Substitutions in a minibinder against an NRDE family protein

The target is an NRDE family protein from Alphaproteobacteria.

Target sequence: MCTYLIRFDPDHEWPFLIAGNRDELRARPALPPGRHWDDRADVRAGKDVLAGGTWCGLNDTGVAVAVLNKKQALGPAPGKRSRGEVVLDALDHADAIDGARAIGALDGHAYRPFNLILADNRDAFWIAHDGDATLQVRAIEPGVHLISHNDLDTGPRARTHLARAMDAVPTGDFSDPAAWQGWIDLLSARAGPDAAYWETALNVDVPEMDFGTVSSALIALPRAELALGRHDGVPVAAGEGSAVAQAAPVFLYADGPGDQAPYQPVPD

Starting binder: MSIEEKLEKFKKEVGEFIDNVENFLFGRSKFSKEFLLKRVQELQRELEKFKNTQFENEYKFLKKLLIKLKRILEDA

The two are predicted to dock like this:
């Protein structure tokens, strides 16, 4: 059961920010983000060794995708496809809008319910699968958002944390974890002693079940036009740099909650 | 279906079972503890099809994983 914080602002130099935790049984095997699929050489993502797919990733054309369980159906699921395969299918596309069309056309009966976030530097989508044949593709409005196992911006985690996420939007150099500190603090916050706070806490630790936050990721997508030093297709006058090579997407990964493990760049 | 393809399908079934255990532990499952304990025993029996194959390392890992899942359920 995962949580992601999102800021989408198509007019910003960095239109899309996403930061989140993976909550999982600690014994479930996974590989850290990297290039783990020979038939998808342009994908960087963590690998779920059992299911063969991923939960969060980025491709070389600047499409970012994350999937979260929404509600699990009971019983064995023979013939159901893994949700991590949906992430890879979305990352097969060069931009978010084509990925959203492709995923939105899937047969929902082939999958258990999920939330999927799919974005590039122009568009951001929330794709909701509630168990029906048809998936719901919705554009994410500009602003700050929270997604977990509920609909976008709903449920106990959103009620508890969304306003704080709005007050702590990352700024500065996104390749530096310090730029994300306000969101890292939210994602690292544990439950207080008084409640079943695993429904509201973003840093999950349930040692009797060997379950909790096992990793954290930060992704920032740059706006291509600003990276080129252009506003209207005309280069900025004197002093222009080659900003295109310096405006690569940021992908940082911590092998644990962000207060307990350092964020490091995902290798190119 | 080759033995490798059967193993990859089995690994996906174990992954889905872990998801079901997690939902049970957090009160989001319609499954009883008894149903899930029966399911892990079925997976343990199916795993034996991969013993003494070229996949001995995967077999040993999956065996330890299923034992751990069973204990978590028993203690819940």
């Amino acid at each position: 059961m995962c949580t992601y914080l999102i800021r989408f602002d198509p007019d910003h130099e960095w239109p899309f920010l996403i930061a989140g935790n993976r909550d999982e049984l600690r014994a479930r095997p996974a590989l850290p983000p990297g290039r783990h699929w020979d038939d998808r050489a342009d994908v960087r993502a963590g690998k779920d060794v059992l299911a063969g797919g991923t939960w969060c990733g980025l491709n070389d054309t600047g499409v970012a995708v994350a999937v979260l369980n929404k509600k699990q159906a009971l019983g064995p699921a023979p013939g159901k496809r893994s949700r991590g395969e949906v992430v890879l299918d979305a990352l097969d596309h060069a931009d978010a809008i084509d990925g959203a069309r492709a995923i939105g056309a899937l047969d929902g009966h082939a999958y258990r319910p999920f939330n999927l976030i799919l974005a590039d530097n122009r568009d951001a989508f929330w794709i909701a699968h509630d168990g029906d044949a048809t998936l719901q593709v919705r554009a994410i409005e500009p602003g700050v958002h929270l997604i977990s196992h509920n609909d976008l911006d709903t449920g106990p985690r959103a009620r508890t944390h969304l306003a704080r996420a709005m007050d702590a939007v990352p700024t500065g150099d996104f390749s530096d974890p310090a730029a994300w500190q306000g969101w890292i603090d939210l994602l690292s916050a544990r439950a207080g002693p008084d409640a079943a706070y695993w429904e509201t806490a973003l840093n999950v630790d349930v040692p009797e079940m060997d379950f909790g936050t096992v990793s954290s990721a930060l992704i920032a997508l740059p706006r291509a036009e600003l990276a080129l030093g252009r506003h209207d297709g005309v280069p900025v006058a004197a002093g222009e740099g080659s900003a295109v090579a310096q405006a690569a997407p940021v992908f940082l990964y911590a092998d644990g909650p962000g207060d307990q493990a350092p964020y490091q760049p995902v290798p190119d | 279906m080759s033995i490798e393809e059967k193993l990859e399908k089995f690994k996906k079934e174990v992954g889905e079972f872990i998801d079901n255990v997690e939902n049970f532990l957090f009160g989001r499952s319609k499954f009883s503890k008894e149903f899930l304990l029966k399911r892990v025993q079925e997976l343990q029996r199916e795993l034996e099809k991969f013993k003494n194959t070229q996949f001995e390392n995967e077999y040993k890992f999956l065996k330890k994983l299923l034992i751990k899942l069973k204990r978590i359920l028993e203690d819940a």

All structures and changes in binding described here are predicted by computation, not measured.

1. With K12R, the binder is predicted to bind on par with the starting design. In helix 1, K12 forms a salt bridge with target E85. Arginine stays against target A51 and gives up that bridge, while its backbone gains a hydrogen bond to target L50, perhaps an even trade. K12 stays.

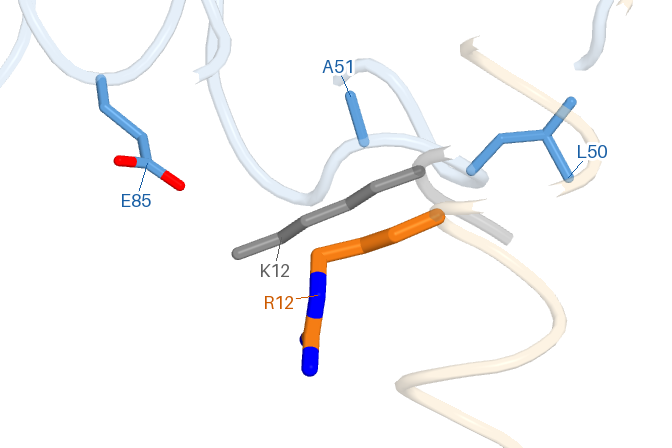
K12R beside target L50, A51 and E85, with the old side chain gray, the new one orange and target residues blue. Dashes in these pictures mark polar contacts in a single prediction; a bond that most other predictions lack is treated as absent in the text.

2. If D19T/K68M were made, binding would be expected to stay about the same. Binder D19 gives up salt bridges to target R28 and R83, but also a repulsion from target E24. In helix 3, methionine trades the bridge to target D210 for contact with target L25. Gains and losses may cancel, and neither substitution is kept.

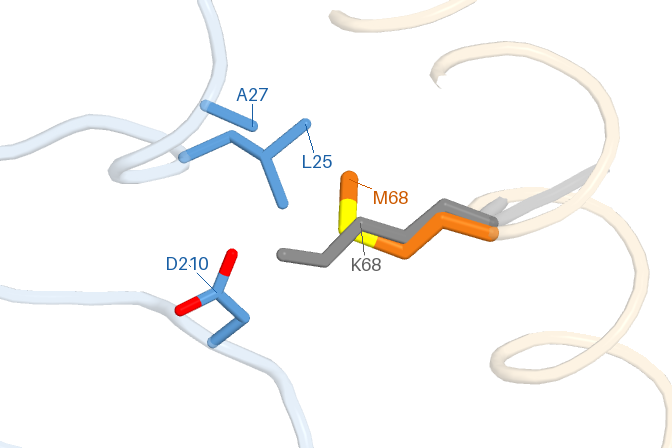
K68M with target L25, A27 and D210.

3. For G15M/K30E, the prediction is much worse binding. The backbone of binder G15, in helix 1, hydrogen-bonds to target R28, and loop residue K30 rests on target L74. The candidate cannot be placed reliably, so its contacts are unknown; methionine may simply not fit. It is dropped.

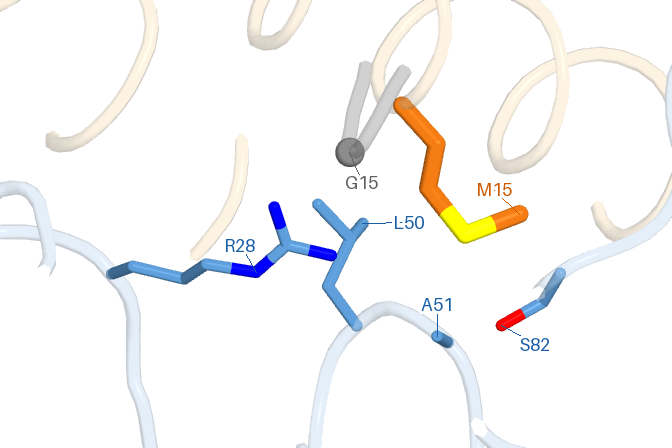
G15M among target R28, L50, A51 and S82.

4. G15S/E22D is modelled as very detrimental to binding. Serine still hydrogen-bonds to target R28 but presses against target L50 and A51, and binder K12 leaves A51. The shorter aspartate loses the hydrogen bond from E22 to the backbone of target L25. Either crowding or lost reach could be responsible, and the starting design stands.

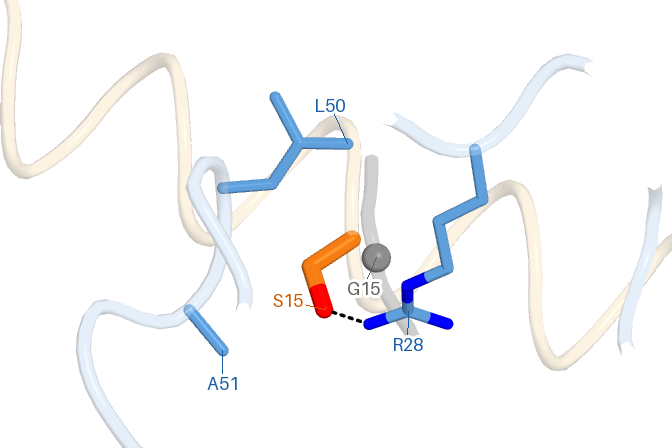
G15S with target R28, L50 and A51.

5. What N20K/K30W is expected to do is reduce binding. Binder N20 hydrogen-bonds to target R112, whereas lysine sets a positive charge beside it. Tryptophan spreads along target L74, G75 and P76, while binder F31 loses G75. Repulsion is a plausible cause, though the pair does not isolate it. Both are discarded.

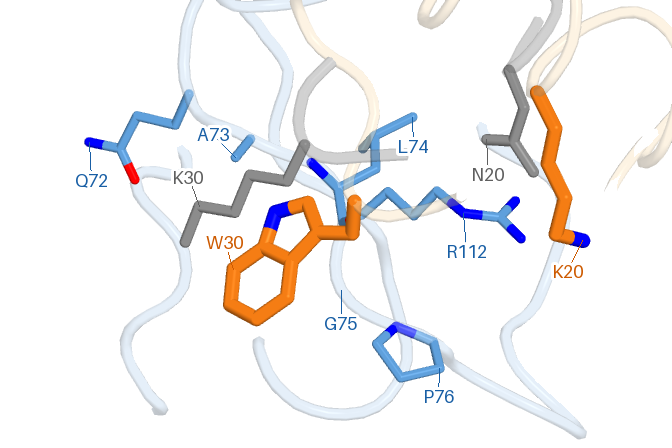
N20K/K30W with target L74, G75, P76 and R112.

6. N23A is predicted to improve binding. Late in helix 1, the asparagine lies against target Q72; alanine meets target L74 instead. A methyl group suits a leucine neighbor, and alanine favors a helix, so both effects may contribute. This candidate becomes the best design so far.

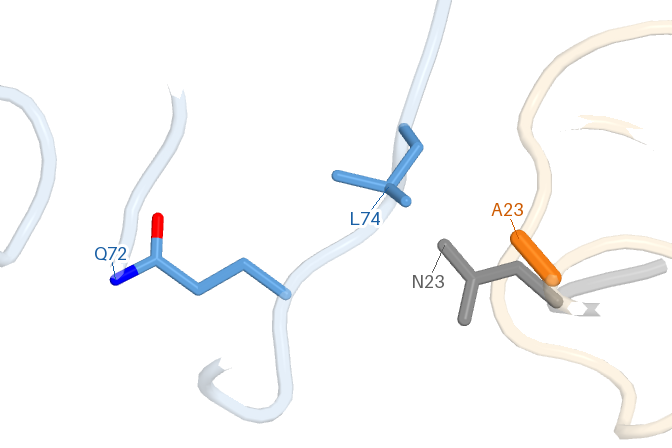
N23A with target Q72 and L74.

7. With S29Q/L65Q, predicted binding is far looser than for the best design so far. Binder loop position 29 only grazes the target either way. In helix 3, L65 lightly contacts target A27 and L50, and glutamine settles against A27. Putting an amide in these nonpolar surroundings may be costly, despite new contacts nearby. Neither is kept.

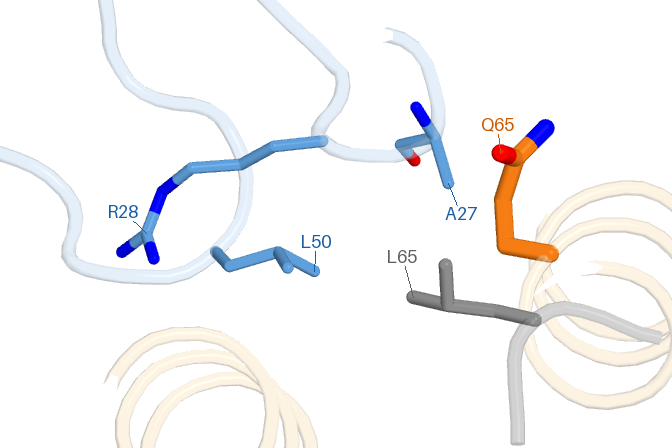
L65Q with target A27, R28 and L50.

8. If F26W/S29I were made, binding would be expected to suffer. At the end of helix 1, F26 sits against target M1, W198 and F211. Tryptophan adds target V206 and M209, while binder I29 remains peripheral. However, binder A23 loses target L74 and binder R28 loses target K71, suggesting that the added bulk displaces its neighbors. The pair is dropped.

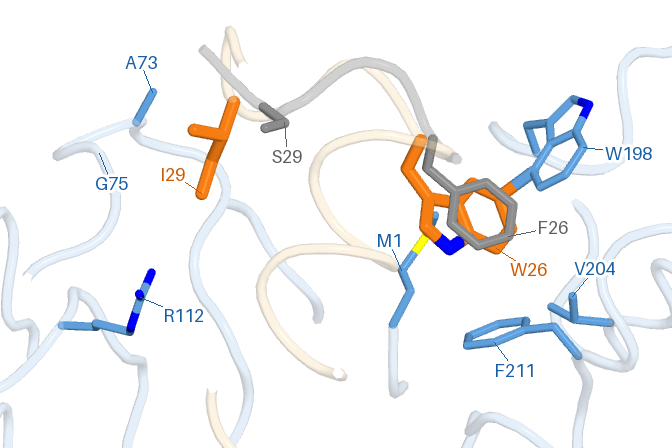
F26W/S29I with target M1, G75, W198 and F211.

9. For V14K, the predicted result is far worse binding. In helix 1, V14 just brushes target L50. Lysine forms a salt bridge with target D232, but with the binder docked differently, which suggests that the original arrangement cannot accommodate a long, charged side chain here. V14 stays.

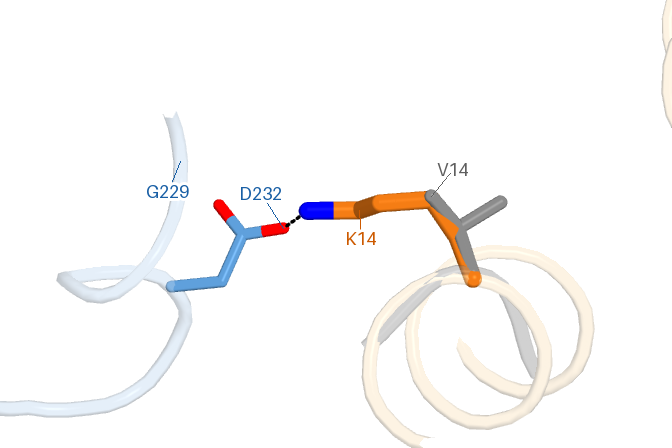
V14K with target G229 and D232, the old binder laid onto the new pose.

10. R71K/I72L is computed to be beneficial for binding. Both lie in helix 3, where position 71 makes no lasting target contact with either side chain. I72 touches target M209, and leucine reaches target D210 as well. A better fit there could explain the gain, although the substitutions are not tested separately. Both are carried forward with N23A.

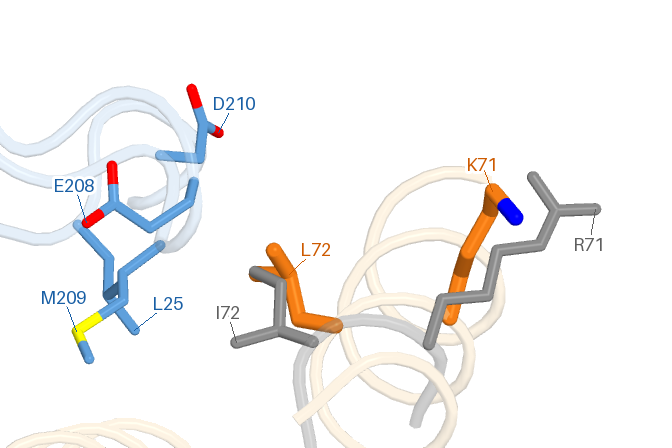
R71K/I72L with target L25, E208, M209 and D210.

11. L25I/F31W basically leaves predicted binding as it was. Binder position 25 keeps target M209, and tryptophan in the loop covers target G75 and P76 just as phenylalanine does. Binder L72 loses target D210. These similar side chains find no new partners, and neither is adopted.

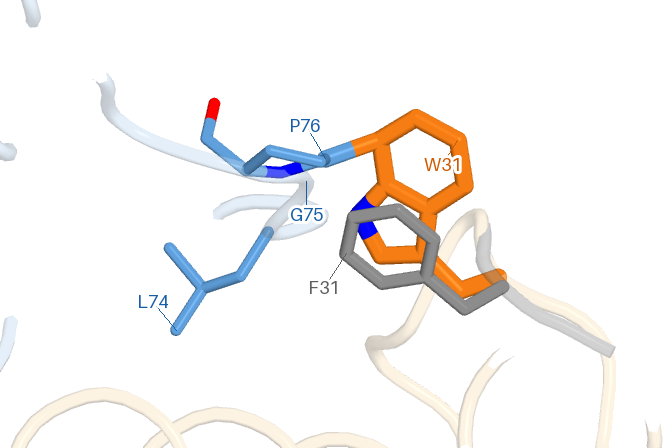
F31W with target L74, G75 and P76.

12. D19A/F26Y is predicted to impair binding severely. Alanine removes the salt bridge to target R28, tyrosine loses target V206, and binder R28 and K30 both lose backbone hydrogen bonds to target L74. Since the second candidate tolerates losing that bridge, the loosened loop may matter more, but neither substitution can be singled out. Both are discarded.

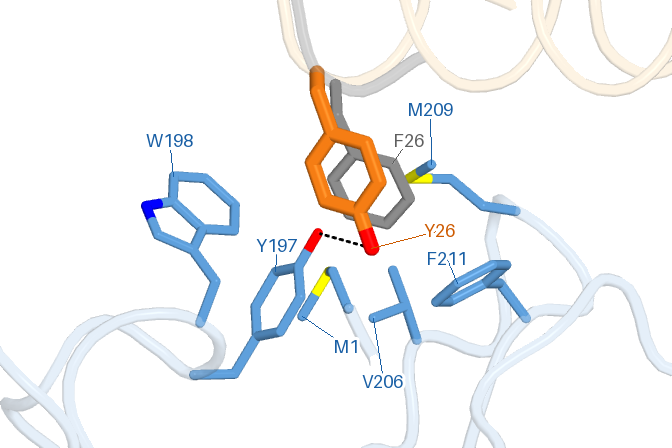
F26Y with target M1, W198, V206, M209 and F211.

13. With F26V, the binder is modelled as looser than the best design so far. Valine retains target W198 and M209 but no longer reaches target M1, V206 or F211. A short, branched side chain apparently cannot cover this hydrophobic patch as a ring does. F26 stays.

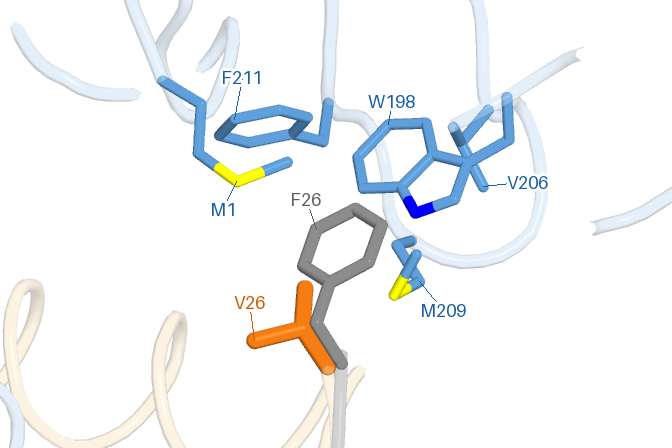
F26V with target M1, W198, V206, M209 and F211.

14. If I18A/F61M were made, binding would be expected to improve. In helix 1, I18 rests against target L25 and R28, which alanine hardly reaches; in helix 3, methionine keeps the contact with target P29. Binder V14 and L65 now both engage target L50, though binder N20 loses its hydrogen bond to target R112. Less bulk may let the helices settle closer. The pair is carried forward.

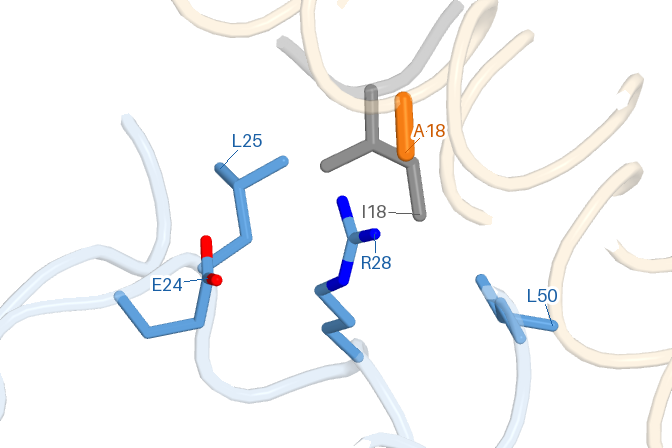
I18A with target E24, L25, R28 and L50.

15. For F26H, the prediction is no real difference. Histidine keeps phenylalanine's contacts with target M209 and F211, adds target M1 and hydrogen-bonds to target Y197. Those additions may just offset the cost of burying a more polar ring. F26 is retained.

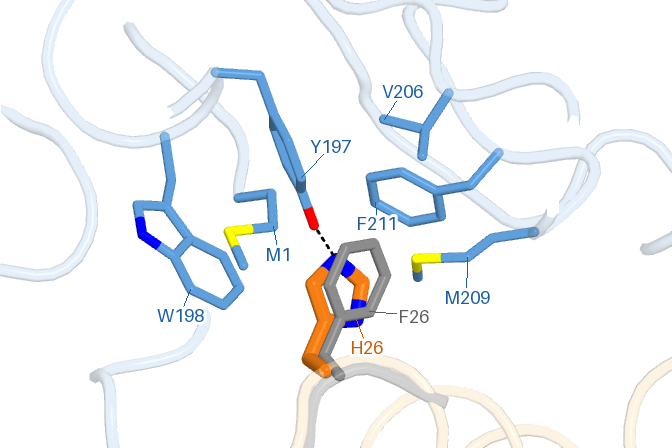
F26H with target M1, Y197, M209 and F211.

16. G15F is predicted to weaken binding greatly. Glycine brings the binder backbone within hydrogen-bonding distance of target R28, whereas the phenylalanine candidate has no dependable docked position. Lack of room is the likely reason, consistent with the methionine and serine candidates, and here the substitution acts alone. G15 stays.

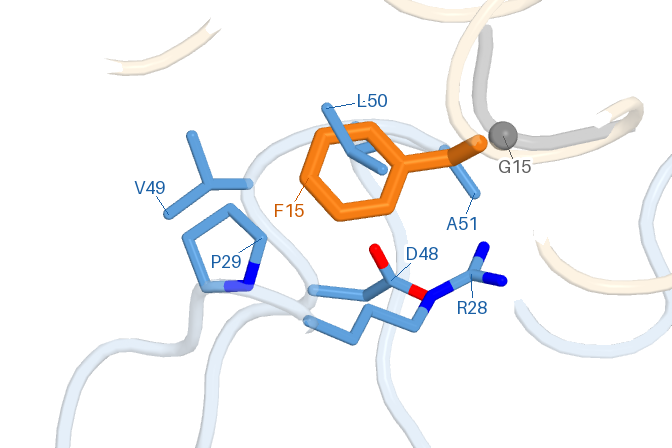
G15F laid onto the earlier design's pose, with target R28, V49, L50 and A51.

The best design overall is candidate 14, which carries I18A/N23A/F61M/R71K/I72L. It is predicted to bind far better than the start, with a confidently modelled interface.

Final binder: MSIEEKLEKFKKEVGEFADNVEAFLFGRSKFSKEFLLKRVQELQRELEKFKNTQFENEYKMLKKLLIKLKKLLEDA

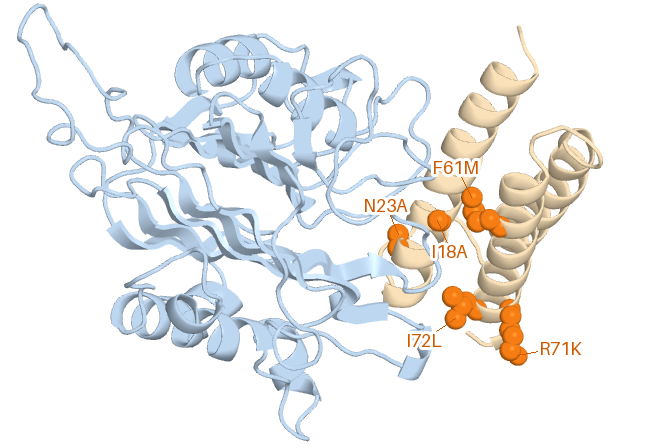
The final complex, with the target pale blue, the binder pale orange and side chains that differ from the start as orange spheres.

The predictions favor a helix 1 that lies close to the target, with glycine at 15 against target R28, alanine at 23 against target L74 and, at least alongside M61, alanine at 18. Around these, binder K12, E16 and D19 pair with target E85, R112 and R28, although the bridges from 12 and 19 can be lost in some candidates without a predicted penalty. Binder position 26 prefers a modest ring, phenylalanine or histidine, against target M209 and F211, and the following loop holds target L74 through backbone hydrogen bonds. In helix 3, the favored design places nonpolar M61, L65 and L72 against target P29, L50 and M209, respectively.

The predictions argue against bulk at binder position 15, lysine at 14 and valine at 26. On the weaker evidence of paired substitutions, they also disfavor lysine at 20, a shortened acid at 22, tryptophan or tyrosine at 26 and glutamine at 65.